Researcher: The target is a YbjN domain-containing protein from Alphaproteobacteria: MRKIIVAASLWMAALATPGLTADREACGAGLVCASDPQTVVKALQAAGYKALLSKSKQTGNPKIESAASGYDYSIFFYECEQTLHCGSLQFQVSFEDDGGNTPELANKWNKDKRFAQMSVWDDGSLAVAYDVTTVGGLNQKNFADVIDWWTVMLGEASKFFKENPAPAK

The starting design is a 63-residue minibinder: RKMKPKITPKEVKDMFKIFANEFKELTAEYNDAVSAGDKKKTKEFAEDLKEASERYKTFLSFI

Structure prediction before any mutation:
Amino acid sequence: MRKIIVAASLWMAALATPGLTADREACGAGLVCASDPQTVVKALQAAGYKALLSKSKQTGNPKIESAASGYDYSIFFYECEQTLHCGSLQFQVSFEDDGGNTPELANKWNKDKRFAQMSVWDDGSLAVAYDVTTVGGLNQKNFADVIDWWTVMLGEASKFFKENPAPAK
Amino acid sequence: RKMKPKITPKEVKDMFKIFANEFKELTAEYNDAVSAGDKKKTKEFAEDLKEASERYKTFLSFI
């Protein structure tokens, strides 16, 4: 393989580890896999979205920054073997504490919405997140539909915040 | 709602360092390939520099 000097390759150094299984396969040609973060980058770009691959400070796993529907958001990589060969993605946008981020607000969203969940975090921030497994690889049409639903749910979040505005200061 | 910054100031600083190191390494490899007369490697490293440039532009669009 060519020596990978790009910033993403610097963060994906391979380490031999005992995994749960030996079935973390190479990403099939033309598929989108969390095990090969560049396939996710290229699929986002093919769908017309910018994508910046980096690594998470919190986990060391791959991370992608992207934007849609008026929001900047992250795609976190999970089910990784020491930061490599990841099995799933989480699309996430987060909002600062404004005094109105309550479990009750999050439940109002969660009881009515599919695909994305809303949660209040210990620091008072509010997150909207959407988890997708990619074990076995997603074809391009399937992943395009994943992105489409995420962007729809970002639009739903905008409407939800207009209907549930932050408390007056 | 106000979005949380997706890239922290510390992450921005770290990412600039990573890009700087990548450009330094690729430029050195490119120059070595040119000096050696290795046309195949010269072309490969030139493409790598172009790709690194595009990633850097994308990074700048987020800060």

How does it sit?

Modeller: Every structure and effect here is predicted by computation, not measured. The binder's N-terminal loop runs along a target strand, with K2 and K4 making backbone hydrogen bonds to target E96 and S94. Binder R1 and M3 lie against target F95, while the two helices gather M15, T58, F59 and F62 around target L52.

Researcher: Would you expect K2R/I7N to loosen this binder's hold?

Modeller: Yes, the predicted hold loosens greatly. Binder K2 met target E96 and I7 rested on target E65, but the variant has no reliable pose to compare, and neither mutation can be blamed alone. The start remains the incumbent.

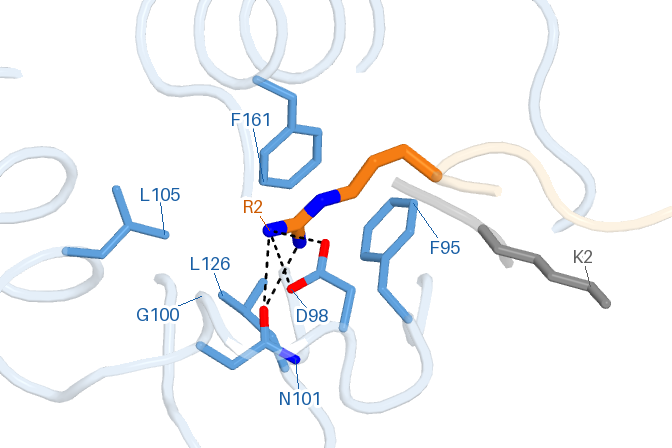
K2R, with the old side chain gray, the new one orange, and target residues including F95, D98 and F161 blue. Throughout, dashed lines are the polar contacts of just the one model drawn; some don't hold up in repeat predictions, and the text doesn't count them.

Researcher: Would R55Q disrupt binding?

Modeller: No, it enhances predicted binding. The arginine in helix 2 only grazed target L52. Glutamine packs against it and hydrogen-bonds to the backbone of target A51 and L53, suggesting that a shorter, neutral amide suits this strand. R55Q is carried forward.

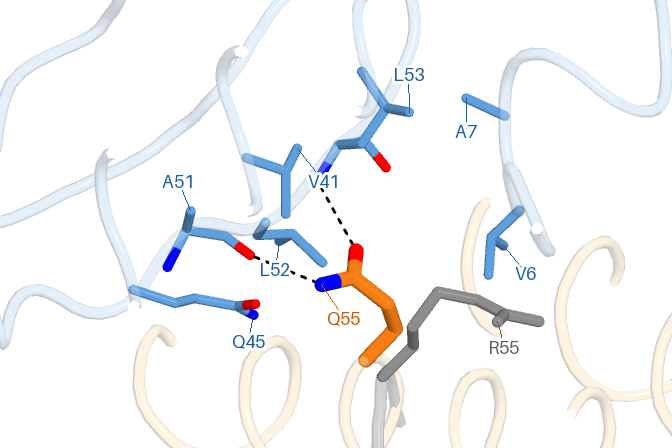
R55Q beside target A51, L52 and L53.

Researcher: Would you expect K6L/K10S to help the binder engage?

Modeller: Yes, it is expected to help. In the binder's loop, K6 lay against target S74, whereas leucine covers target E65, D72 and Y73. Binder K10 had no stable partner, and serine hydrogen-bonds to target K57. Better packing or less positive charge near that lysine could be responsible. Both mutations stay.

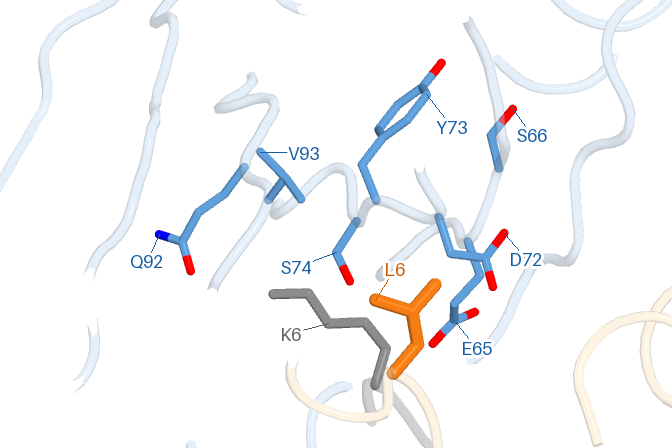
K6L among target E65, D72, Y73 and S74.

Researcher: Could R1Y/F59I cost the binder some grip?

Modeller: Yes, the modelled grip loosens sharply. Tyrosine reaches target L105 and L126 but forfeits arginine's salt bridge to target D98. Isoleucine still meets target L52, yet binder Q55 loses its bonds to the target backbone. Either polar loss might outweigh the added packing, and the incumbent stands.

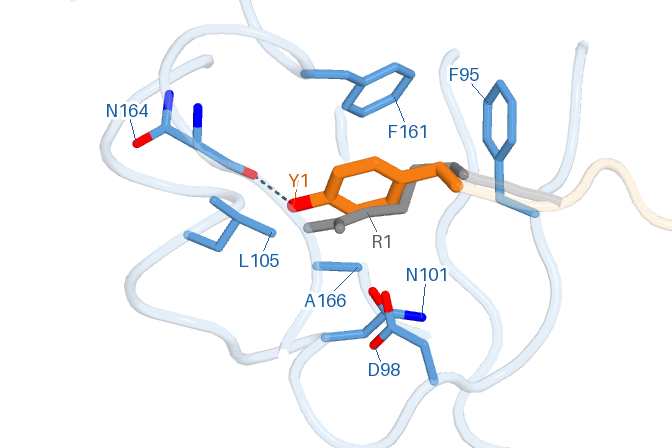
R1Y with target F95, D98, L105 and F161.

Researcher: Predict the effect of M15L on complex formation.

Modeller: It is predicted to be about the same. Methionine in helix 1 rested on target L52, while leucine just brushes target S54, so that methionine contact seems dispensable. The incumbent keeps M15.

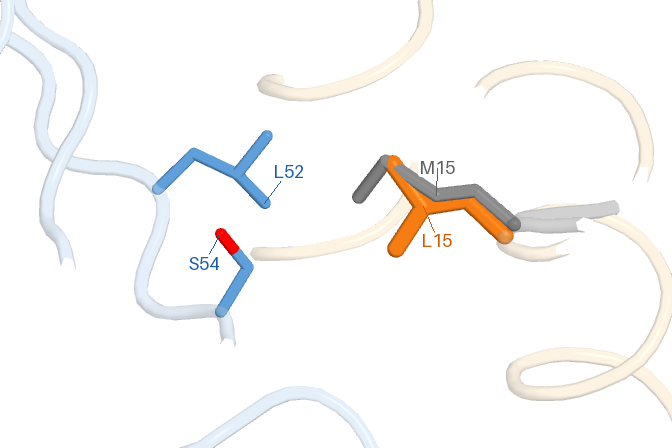
M15L near target L52 and S54.

Researcher: Would R1P loosen the hold?

Modeller: No, the predicted hold is essentially unchanged. Proline keeps contact with target F95 and F161 without bridging to D98, and binder E29 gains a salt bridge to target R2. Losing the D98 bridge is therefore unlikely to explain R1Y/F59I by itself. R1P is not adopted.

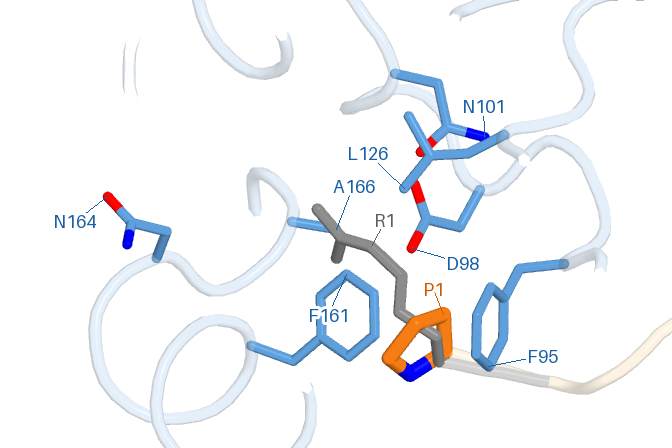
R1P with target F95, D98 and F161.

Researcher: Would L6V/A52L disrupt binding?

Modeller: No, computed binding looks undisturbed. Valine keeps leucine's partners and adds a backbone hydrogen bond with target K63, and binder position 52 newly reaches target I4. However, binder Q55 loses its contacts with target L52 and L53, perhaps cancelling the gains. The incumbent stays.

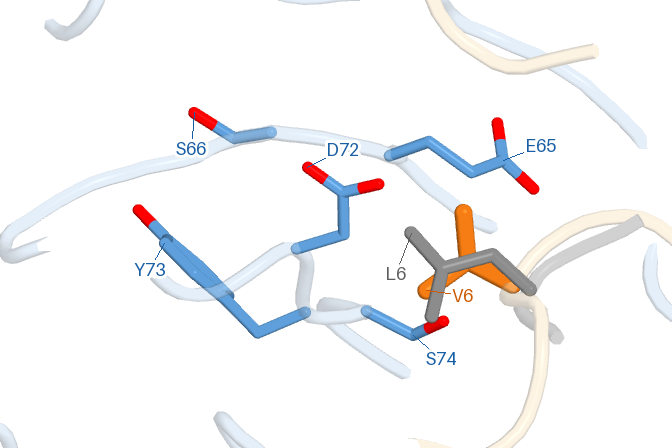
L6V against target E65, D72 and Y73.

Researcher: Would E25R/F59L help the binder engage?

Modeller: No, predicted engagement seems unaffected. Binder position 25 has no lasting contact with either charge. Leucine sits on target L52 as phenylalanine did, so an aromatic ring appears optional here. Neither mutation is kept.

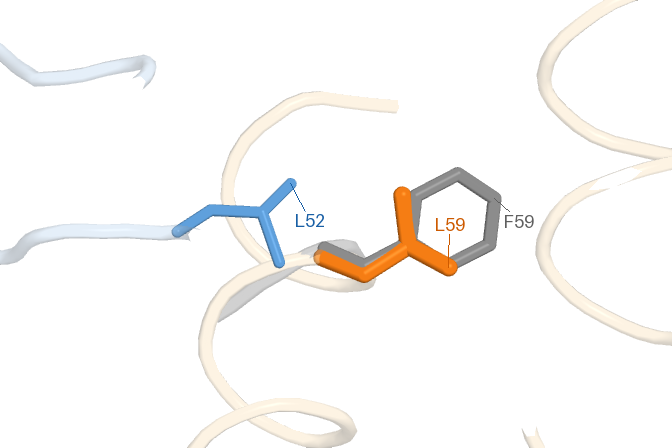
F59L beside target L52.

Researcher: Could E11A/E25D cost some grip?

Modeller: Yes, the predicted grip loosens. Binder E11 lay against target K57, a contact alanine loses, while position 25 stays off the interface. Removing an acid beside a lysine is the likelier cause, though the pair cannot prove it. The incumbent stands.

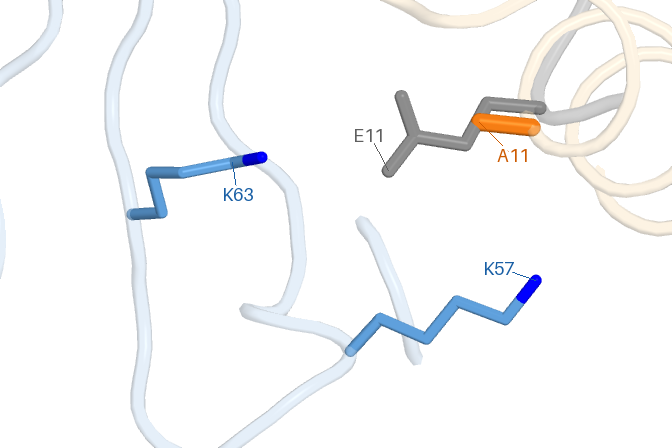
E11A near target K57 and K63.

Researcher: Predict how I7F/E51I affects complex formation.

Modeller: Complex formation is predicted to be favoured. Binder I7 only skimmed target L52 and E65, and the larger phenylalanine packs on both. Binder position 51 gives up a salt bridge to target R2. The ring plausibly fills spare room, although its effect is not isolated. This design becomes the incumbent.

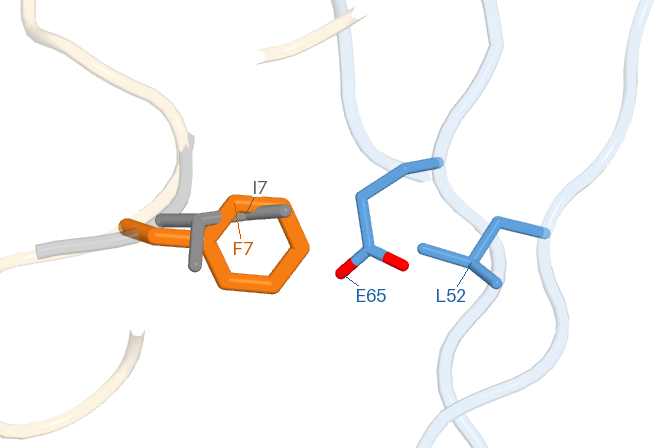
I7F with target L52 and E65.

Researcher: Would you expect D14T/F45L to loosen the hold?

Modeller: No, the modelled hold is much the same. Threonine drops binder D14's salt bridge to target K57, apparently at little cost, and binder position 45 has no steady contact either way. The incumbent is retained.

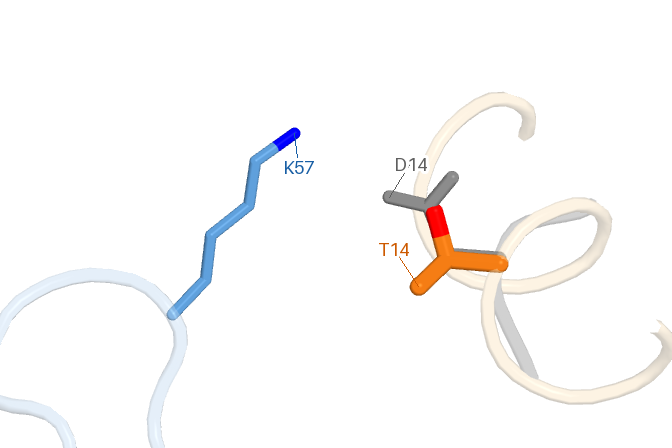
D14T beside target K57.

Researcher: Would Q55M disrupt binding?

Modeller: Yes, binding is predicted to weaken. Methionine still lies on target L52 but cannot replace the amide's hydrogen bonds to target A51 and L53. Binder F7 also slips off target L52. This argues that glutamine supplies more than bulk, and Q55 stays.

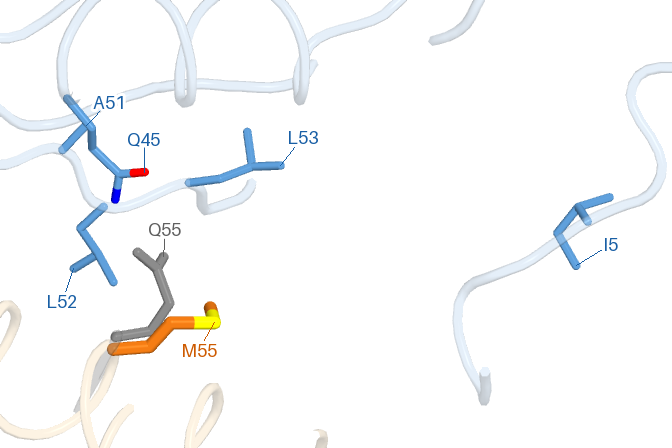
Q55M alongside target A51, L52 and L53.

Researcher: Would D48E/F59W help engagement?

Modeller: No, it is expected to hinder engagement severely. Binder position 48 still touches target R2 but loses its salt bridge. Tryptophan stays on target L52, while binder F7 leaves that residue and Q55 loses its bond to target A51. The bulkier ring may crowd its neighbours. Neither mutation is kept.

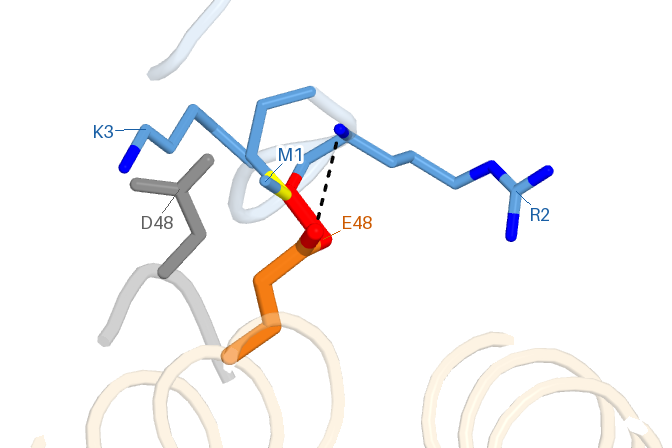
D48E near target M1, R2 and K3.

Researcher: Could R1Q/T58F cost the binder some grip?

Modeller: Yes, the predicted grip is far looser. Binder R1 bridged to target D98, and T58 nestled against target K50 and L52. Since position 1 tolerated proline, crowding at 58 is a reasonable suspicion, but there is no trustworthy pose to show it. The incumbent stays.

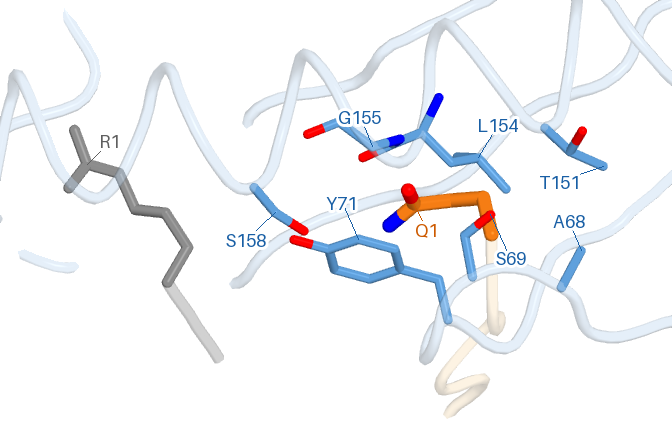
R1Q laid onto the earlier design's pose, with target Y71, L154 and S158.

Researcher: Predict the outcome of K2R/E29W for complex formation.

Modeller: It is predicted to leave complex formation unaffected. Arginine keeps the backbone bond to target E96 and adds a salt bridge, while binder position 29, previously free, just grazes target R2. Neither is adopted, but this tolerance points toward I7N as the trouble in K2R/I7N, albeit in a different background.

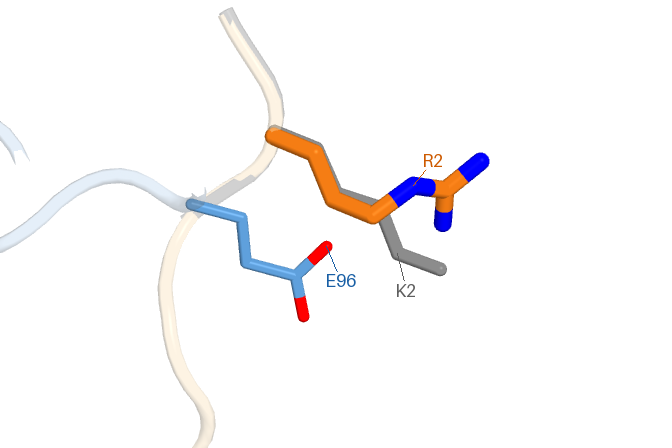
K2R beside target E96.

Researcher: Would you expect F7K to loosen the hold?

Modeller: No, the computed hold barely changes. Lysine trades packing on target L52 for a salt bridge to target E65. That may offset both its closeness to the like-charged target K63 and the loss of binder D14's bridge to target K57. The incumbent keeps F7.

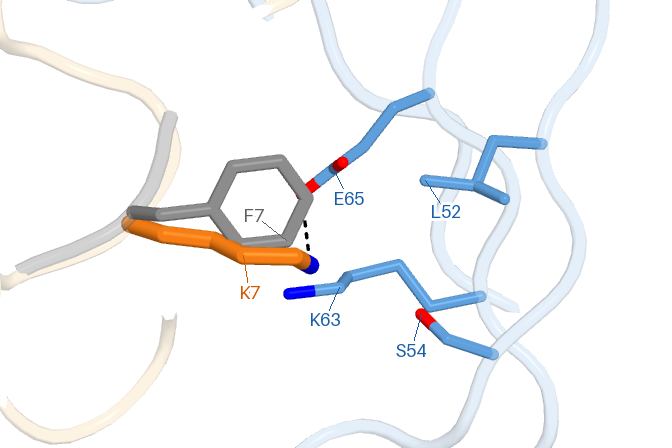
F7K among target L52, K63 and E65.

Researcher: Which design is best overall?

Modeller: The one carrying K6L/I7F/K10S/E51I/R55Q, predicted to bind far better than the start: RKMKPLFTPSEVKDMFKIFANEFKELTAEYNDAVSAGDKKKTKEFAEDLKIASEQYKTFLSFI

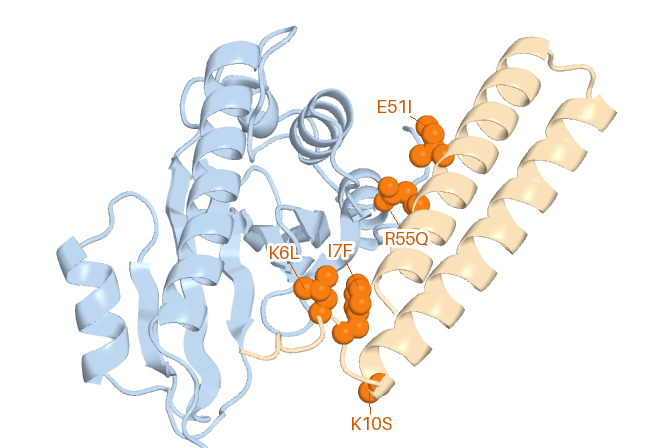
The final complex, target pale blue and binder pale orange, with side chains that differ from the start as orange spheres.

Researcher: What does this target want from a binder?

Modeller: The predictions favour an N-terminal loop paired by its backbone with target S94 and E96, with binder R1 and M3 against target F95. Binder position 1 also accepts proline, position 6 suits leucine or valine, and position 7 takes phenylalanine for packing or lysine for charge pairing. In helix 1, they favour small, polar S10 and acidic E11 near target K57, though neither was changed alone.

The clearest preference is glutamine at binder position 55, bonding to the target backbone on either side of L52. Binder T58, F62 and phenylalanine or leucine at 59 complete the packing on that leucine. Avoid trading the amide for a hydrophobe, and be wary of asparagine at 7, phenylalanine at 58, and isoleucine or tryptophan at 59, each part of a pair with much weaker predicted binding.